Interviewer: The target is a DUF1659 domain-containing protein from Clostridia, possibly just one domain of it: MAVANKNSTKLALVLVTGSKEGKATTKTMTLSKIKPSAEDDKIFATAKAIESLLRYPVSSIEKNDNYSLTDM

The starting binder is a nanobody, numbered sequentially along its chain: QVQLVESGGGLVQAGGSLRLSCAASGRTLSDYSVGWFRQAPGKERESVAAISFRHGVTHYADSVKGRFTISRDNSKNTVYLQMNSLKPEDTAVYYCAASRFYSGLDISGYSYWGQGTQVTVSS

Backbone model:
Amino acid sequence: MAVANKNSTKLALVLVTGSKEGKATTKTMTLSKIKPSAEDDKIFATAKAIESLLRYPVSSIEKNDNYSLTDM
Amino acid sequence: QVQLVESGGGLVQAGGSLRLSCAASGRTLSDYSVGWFRQAPGKERESVAAISFRHGVTHYADSVKGRFTISRDNSKNTVYLQMNSLKPEDTAVYYCAASRFYSGLDISGYSYWGQGTQVTVSS
Repeated sequence: MAVANKNSTKLALVLVTGSKEGKATTKTMTLSKIKPSAEDDKIFATAKAIESLLRYPVSSIEKNDNYSLTDM
Repeated sequence: QVQLVESGGGLVQAGGSLRLSCAASGRTLSDYSVGWFRQAPGKERESVAAISFRHGVTHYADSVKGRFTISRDNSKNTVYLQMNSLKPEDTAVYYCAASRFYSGLDISGYSYWGQGTQVTVSS
């Protein structure tokens, strides 16, 4: 029976750094090694706290989970 | 929940100026972005300007660049729209709206809306 195990979680904050030709320019800030068990509400609150320390506002917050499958 | 109330609308001659206010209650705007939008009779609601309340980053629609200025006052939990060199084409109901993300001029990113204030520019 295959079992999915969550190996890693990354958090990406898309920062709005300016405007070019009428379009927003962005830069992505990635935090690796987030605890796979971290609750989404805590992740969101942490991202907003980090935003408050940055020079640029956040246009989106992304959580990326990686899984491995094992035979158990 | 954030509540937004616009004020400062009125009747003004072309070439004149008005300052709109968007006062927030229930929550501070410190983690929000605020946008100004407008809707003329028979037309779709369109973006005018936006500001990140904490960072002060701004974006403007091309039709208002150089004439309108968006600003904020942290102590009053308020966002302003200074409208100079007004044209009859600026006549509309003006709305402020707020978002937990910096949505810029993307109207679909705004979740909290005020009731609107009428601006009429006579020729």

Where do they meet?

Designer: The binder's CDR2 sits around target residues 52 to 57, mostly loop. CDR3 spans the target's helical F44 and K48, loop residues P57 and V58, and strand residues V16 and S59 to I61. CDR1 reaches K48. Every structure and binding outcome here is a computed prediction, not a measurement.

Interviewer: Binder S52 and V57, in CDR2, both touch target P57. Is predicted binding enhanced by S52T with V57S?

Designer: No, diminished, and no reliable pose emerges. Threonine may crowd the proline, or serine may offer it too little nonpolar surface. The starting design stays.

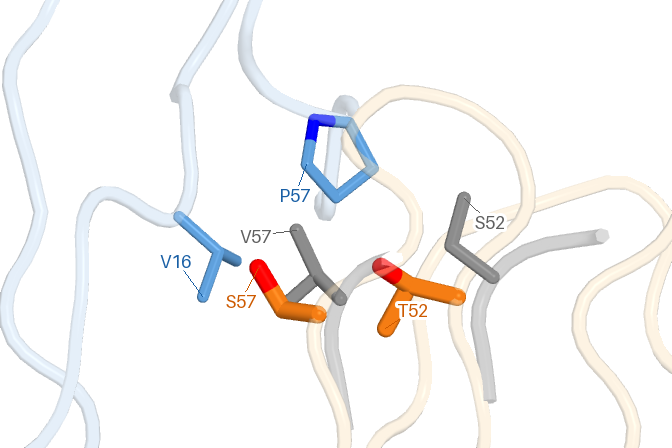
S52T and V57S overlaid on the earlier pose near target V16 and P57, with old side chains gray, new ones orange and target residues blue. Only one of the repeated predictions is pictured each time, with dashes for its possible hydrogen bonds; the text counts only contacts that most of the models share.

Interviewer: Binder S52 touches target P57, and binder R54 touches the target's own S52. Is S52R with R54E likely to strengthen binding?

Designer: No, it probably weakens it. The placement becomes uncertain. Arginine may be too large, or the new glutamate may repel target E51.

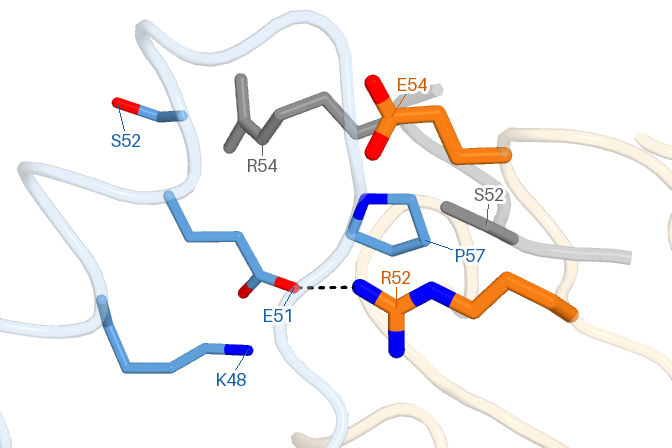
S52R and R54E with target K48, E51, S52 and P57.

Interviewer: In CDR3, F101 rests against target F44, S59, S60 and I61. How does F101M fare in the prediction?

Designer: It fares better and becomes the running best. Methionine keeps those partners and adds target V58. A flexible nonpolar chain probably fits here more easily than a rigid ring.

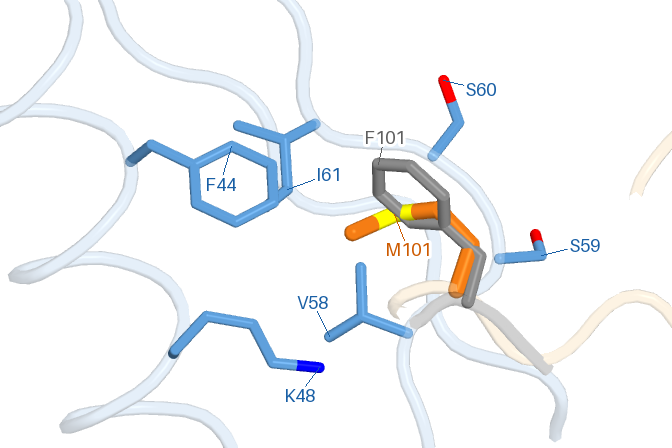
F101M with target F44 and V58 to I61.

Interviewer: Next door, Y102 touches target V16 and P57 and makes a backbone-to-backbone hydrogen bond with V58. Does Y102M bring stronger predicted binding?

Designer: No, binding weakens, with no dependable pose. The ring may help seat the loop in this design, though that is only an inference.

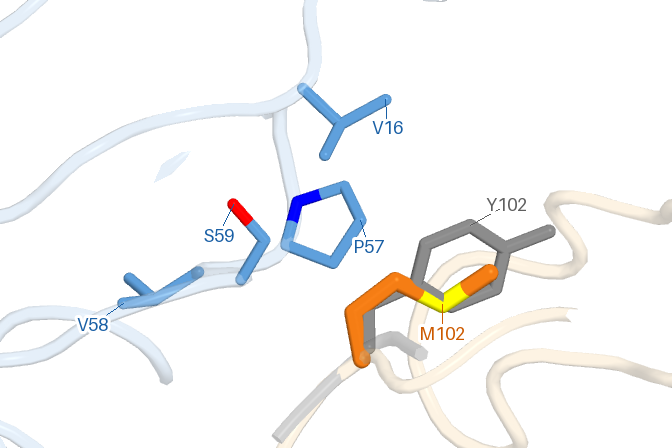
Y102M with target V16, P57, V58 and S59.

Interviewer: Back to binder S52, against target P57. Is modelled binding preserved with S52F alone?

Designer: No, it's greatly reduced, and the binder finds no convincing position. There seems to be little room for a ring here.

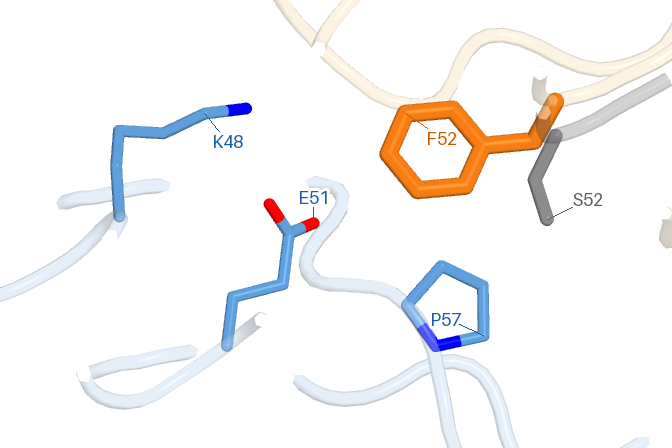
S52F with target K48, E51 and P57.

Interviewer: In CDR1, D31 touches target K48, hydrogen-bonds to it through the backbone, and lies near the similarly charged E51. Does D31E improve predicted binding?

Designer: No, it's on a par, so D31 stays. Glutamate keeps both K48 interactions and avoids E51, suggesting that repulsion costs little.

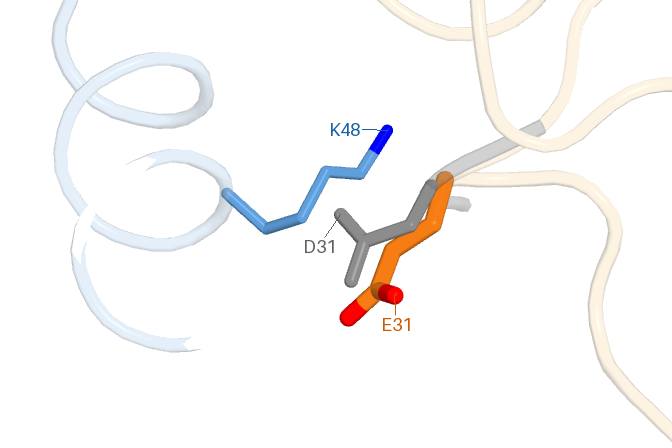
D31E with target K48.

Interviewer: Binder M101 contacts target F44 and V58 through I61, while S111, also in CDR3, has no steady partner. Is computed binding enhanced by M101L with S111A?

Designer: Yes, enhanced, and both mutations carry forward. Leucine touches only target F44, S59 and I61, and alanine stays out of contact. Binder R100 also loses its close approach to the positive target K48. Leucine may fit more snugly, but alanine could be helping the loop's shape.

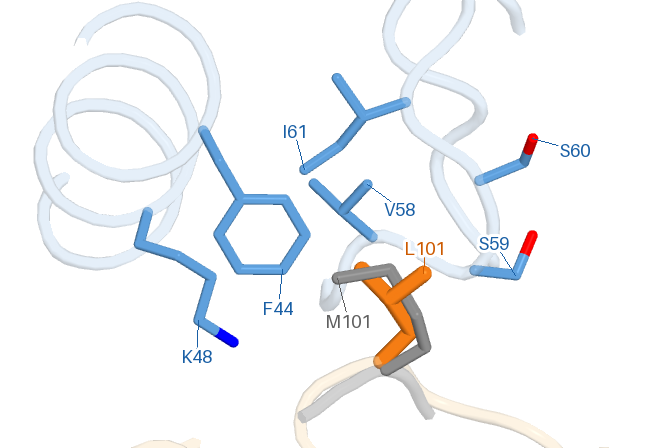
M101L with target F44, K48 and V58 to I61.

Interviewer: In CDR2, H55 now hydrogen-bonds to the backbones of target E51 and L54 and touches E51, R55, Y56 and P57. Binder R100 touches target F44 and makes a backbone hydrogen bond to K48. Is H55G with R100K likely to strengthen binding?

Designer: No, it probably weakens it severely, leaving no trustworthy pose. Glycine removes a well-connected side chain, which seems the larger disruption, though lysine may contribute.

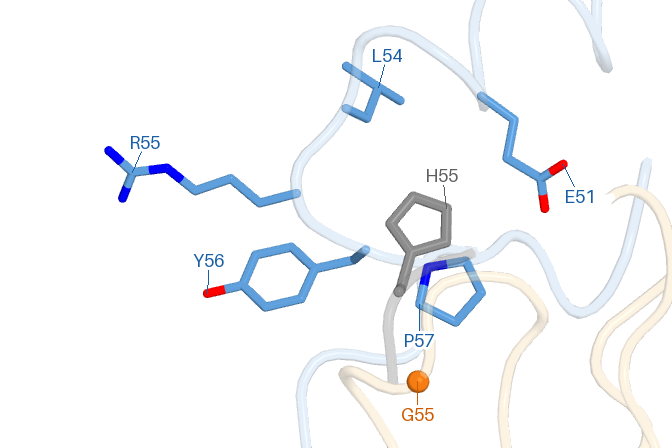
H55G overlaid on the earlier pose, with target E51 and L54 to P57.

Interviewer: How does H55Y alone, replacing that hydrogen-bonding histidine, compare with the running best?

Designer: It's predicted to fare worse. Tyrosine keeps the packing and the bond to target E51 but loses the bond to L54, and binder R54 leaves target S52. Histidine's smaller ring, with two nitrogens, probably suits these backbone groups better.

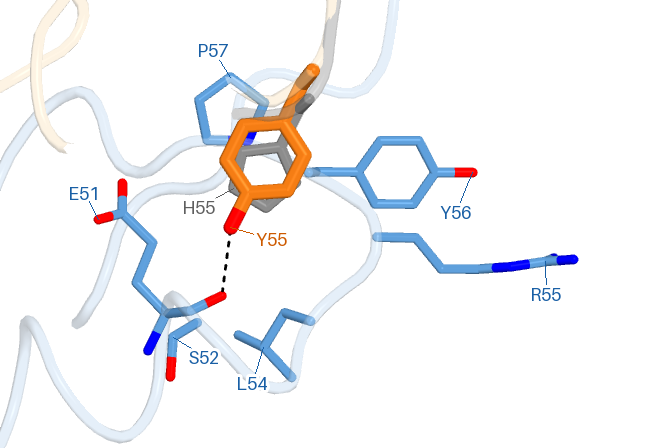
H55Y with target E51, S52 and L54 to P57.

Interviewer: Take H55 again, plus L101, which touches target F44, S59 and I61. Does H55F with L101Y bring stronger computed binding?

Designer: No, binding weakens sharply, and the pose is unresolved. Phenylalanine's ring cannot make histidine's hydrogen bonds, and tyrosine may be too bulky at 101. Either could be responsible.

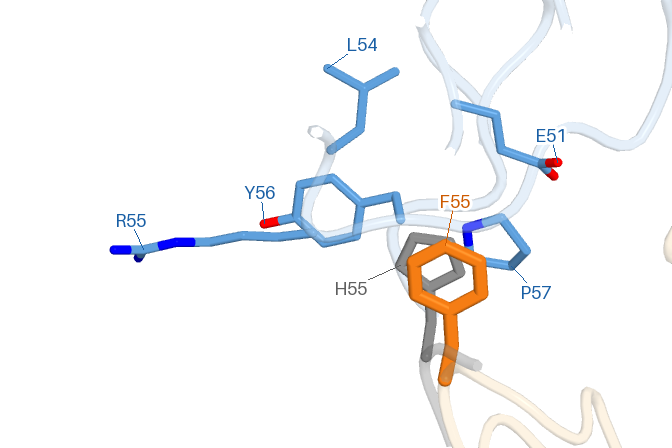
H55F with target E51 and L54 to P57.

Interviewer: Is predicted binding preserved if L101E alone replaces the leucine beside target F44 and I61?

Designer: No, it's much reduced, with no credible pose. Burying a charge against those nonpolar side chains probably sheds water without offering a partner in return.

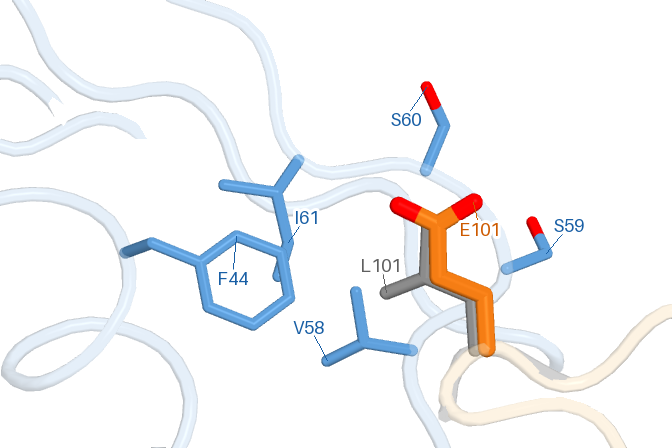
L101E with target F44 and V58 to I61.

Interviewer: Binder S52 meets target P57, and binder R100 meets target F44 and K48. Does S52M with R100Y improve modelled binding?

Designer: No, it declines steeply. Methionine still touches P57, and tyrosine keeps arginine's interactions while adding packing on K48, which binder D31 loses. Those contacts don't explain so large a drop.

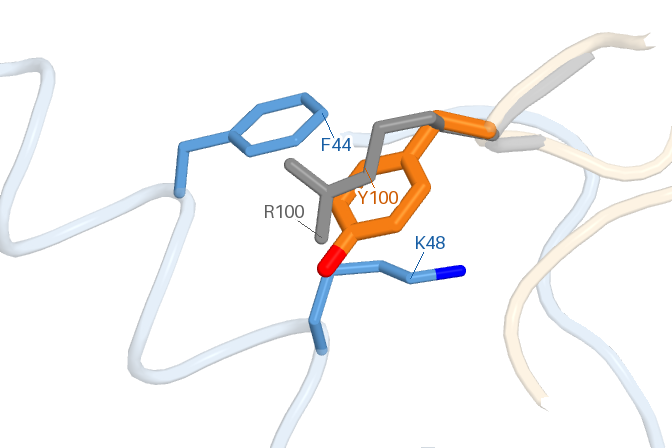
R100Y with target F44 and K48.

Interviewer: In CDR2, H59 hydrogen-bonds to the backbone of target G18 and touches S19 and A24. Binder R100 still meets F44 and K48. Is predicted binding enhanced by H59L with R100I?

Designer: Yes, enhanced, giving a new running best. Leucine drops the hydrogen bond but keeps S19 and A24. Isoleucine retains F44 and the backbone bond and gains packing on K48, while binder D31 loses its own. An uncharged side chain plausibly suits F44 and the lysine's hydrocarbon stem, but the credit can't be divided.

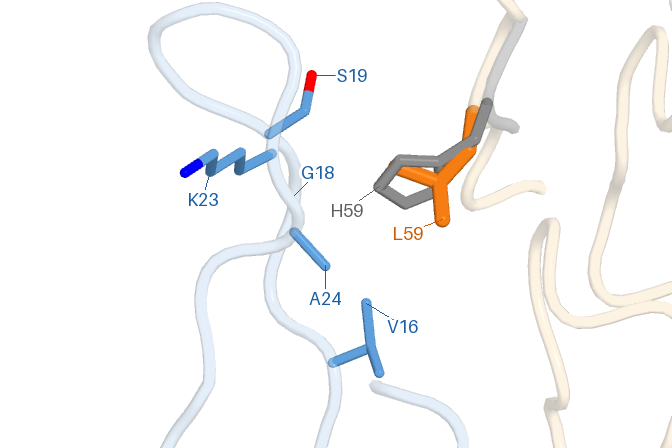
H59L with target V16, G18, S19, K23 and A24.

Interviewer: Binder D31 retains its backbone bond to target K48, and the new L59 touches target S19 and A24. Is D31G with L59A likely to strengthen binding?

Designer: No, it probably weakens it. Glycine keeps the bond, and binder H55 gains one to target Y56's backbone, but alanine has no steady contact. Lost packing or glycine's flexibility could be the cost.

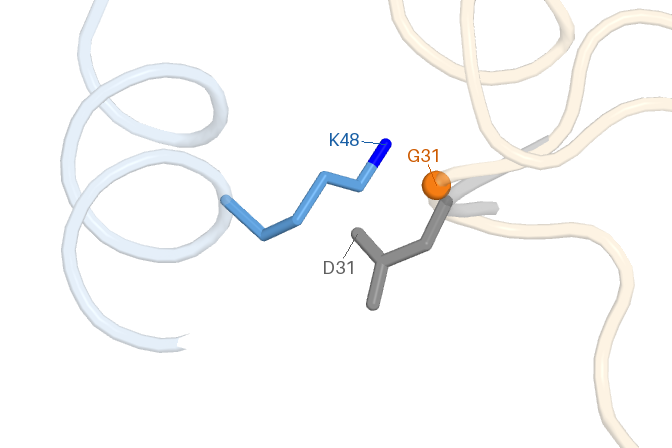
D31G with target K48.

Interviewer: Binder Y102 now touches target S59 as well as V16 and P57, and still bonds to V58. How does Y102M fare on this running best?

Designer: About equally in the prediction, so tyrosine stays. Methionine keeps all those contacts, including the backbone bond. The same mutation hurt earlier, so the intervening changes may have made the ring less necessary.

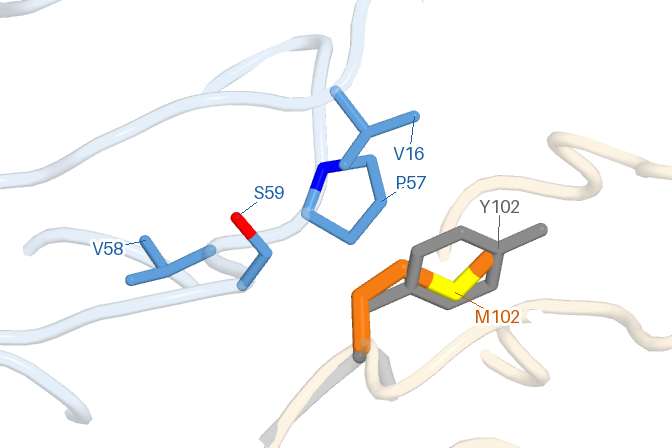
Y102M with target V16, P57, V58 and S59.

Interviewer: Binder R54 touches target S52, and binder L101 touches target F44, S59 and I61. Does R54F with L101M bring stronger predicted binding?

Designer: No, binding weakens greatly. Phenylalanine only grazes S52, while methionine regains V58 and S60. Binder H55 adds a bond to target Y56's backbone, and binder D31 leaves target E51. Methionine served well before, so suspicion falls on R54F, though it isn't isolated.

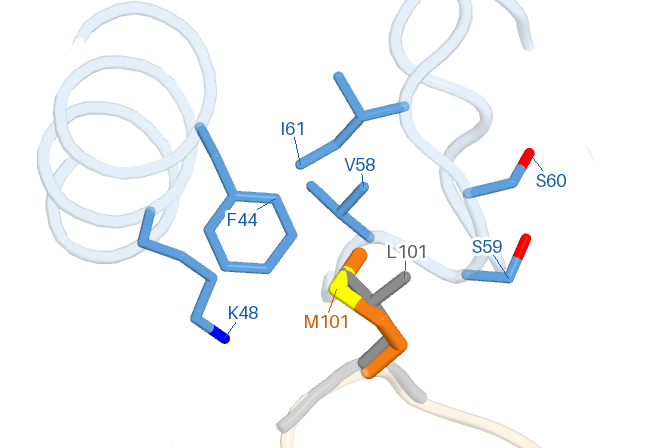
L101M with target F44, K48 and V58 to I61.

Interviewer: Binder S52 and Y102 both touch target P57, with Y102 also meeting V16, V58 and S59. Is computed binding preserved with S52I and Y102H?

Designer: No, it's heavily reduced, and no pose is well supported. Isoleucine may crowd position 52, and the more polar histidine may suit V16 and P57 poorly.

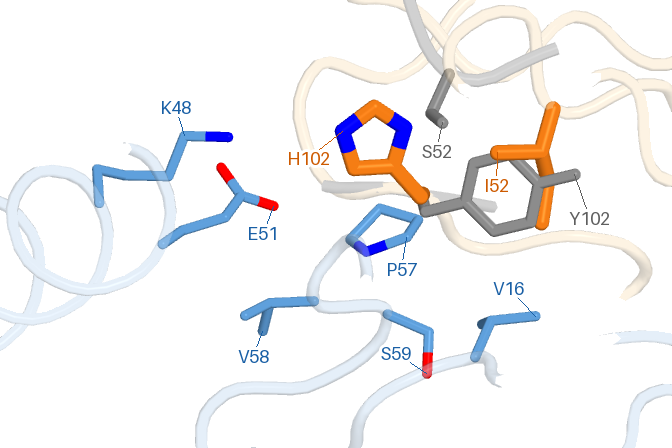
S52I and Y102H with target V16, K48, E51 and P57 to S59.

Interviewer: Return to binder R54, on target S52, and L101, on target F44, S59 and I61. Does R54Y with L101R improve predicted binding?

Designer: No, it declines markedly, without a settled pose. A charge at 101 probably suits the nonpolar patch poorly, as glutamate suggested, and the ring at 54 may add to the cost.

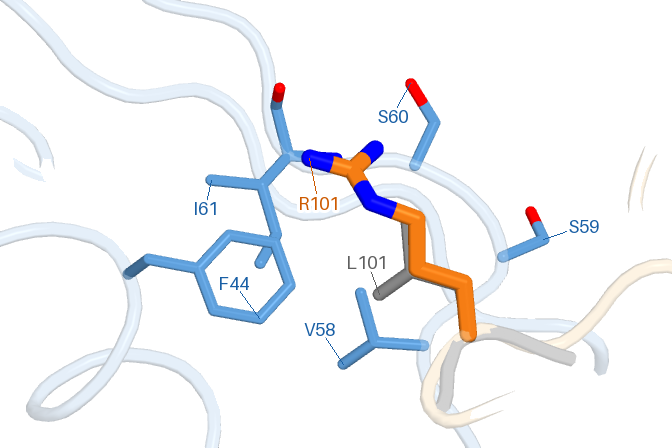
L101R overlaid on the earlier pose, with target F44 and V58 to I61.

Interviewer: Binder H55 bonds to target E51 and L54 amid the loop, and binder I100 packs against target F44 and K48. Is modelled binding enhanced by H55T with I100E?

Designer: No, greatly diminished. Threonine touches only Y56 and P57, although binder R54 takes over both hydrogen bonds. Glutamate keeps just the backbone bond to K48. Binder L101 also loses target F44, and binder D31 leaves target E51. Lost packing at both sites probably outweighs any charge attraction to K48.

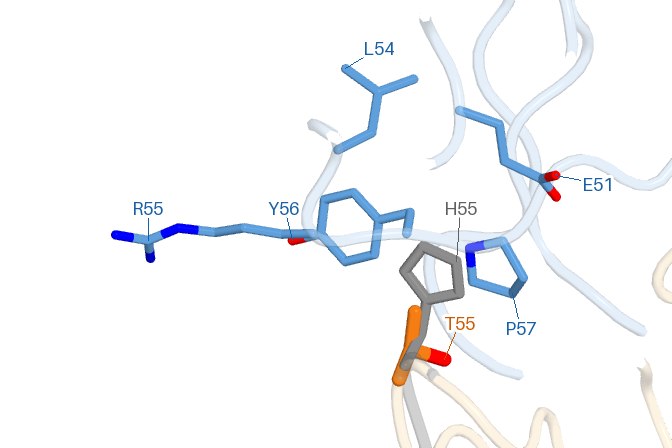
H55T with target E51 and L54 to P57.

Interviewer: Which design is best overall?

Designer: The one carrying H59L, R100I, F101L and S111A: QVQLVESGGGLVQAGGSLRLSCAASGRTLSDYSVGWFRQAPGKERESVAAISFRHGVTLYADSVKGRFTISRDNSKNTVYLQMNSLKPEDTAVYYCAASILYSGLDISGYAYWGQGTQVTVSS

It is predicted to bind far better than the starting design, with moderate confidence in the interface.

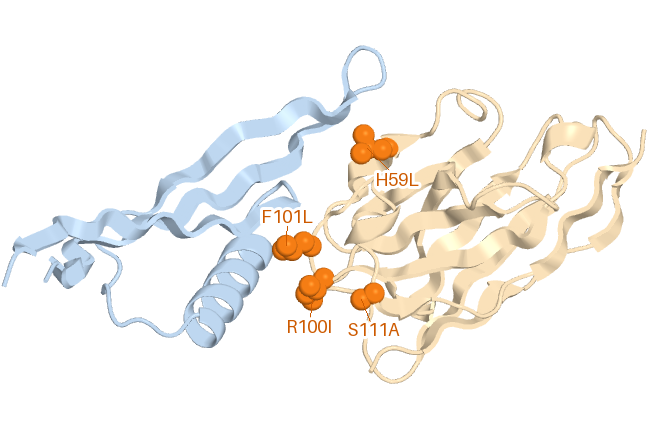
The whole final complex, with the target pale blue, the binder pale orange and side chains that differ from the start as orange spheres.

Interviewer: What does this target want from a binder?

Designer: The predictions favor nonpolar packing from CDR3. Binder 101 suits leucine or methionine against target F44 and I61, and variants with a charge there fare much worse. Isoleucine at binder 100 covers target F44 and K48, though its gain is shared with leucine at binder 59, on target S19 and A24. Binder 102 pairs with target V58 through the backbone and covers V16 and P57, with tyrosine the safer choice.

In CDR2, they favor histidine at 55, bonding to the backbones of target E51 and L54, and a small serine at 52 beside target P57. Every variant enlarging that serine loses ground, though only phenylalanine is tried alone. Binder R54 and V57 are best kept, on evidence from paired mutations only, while binder 31 accepts either acidic residue. Above all, the predictions argue against bulk at 52, replacing H55, and charge at 101.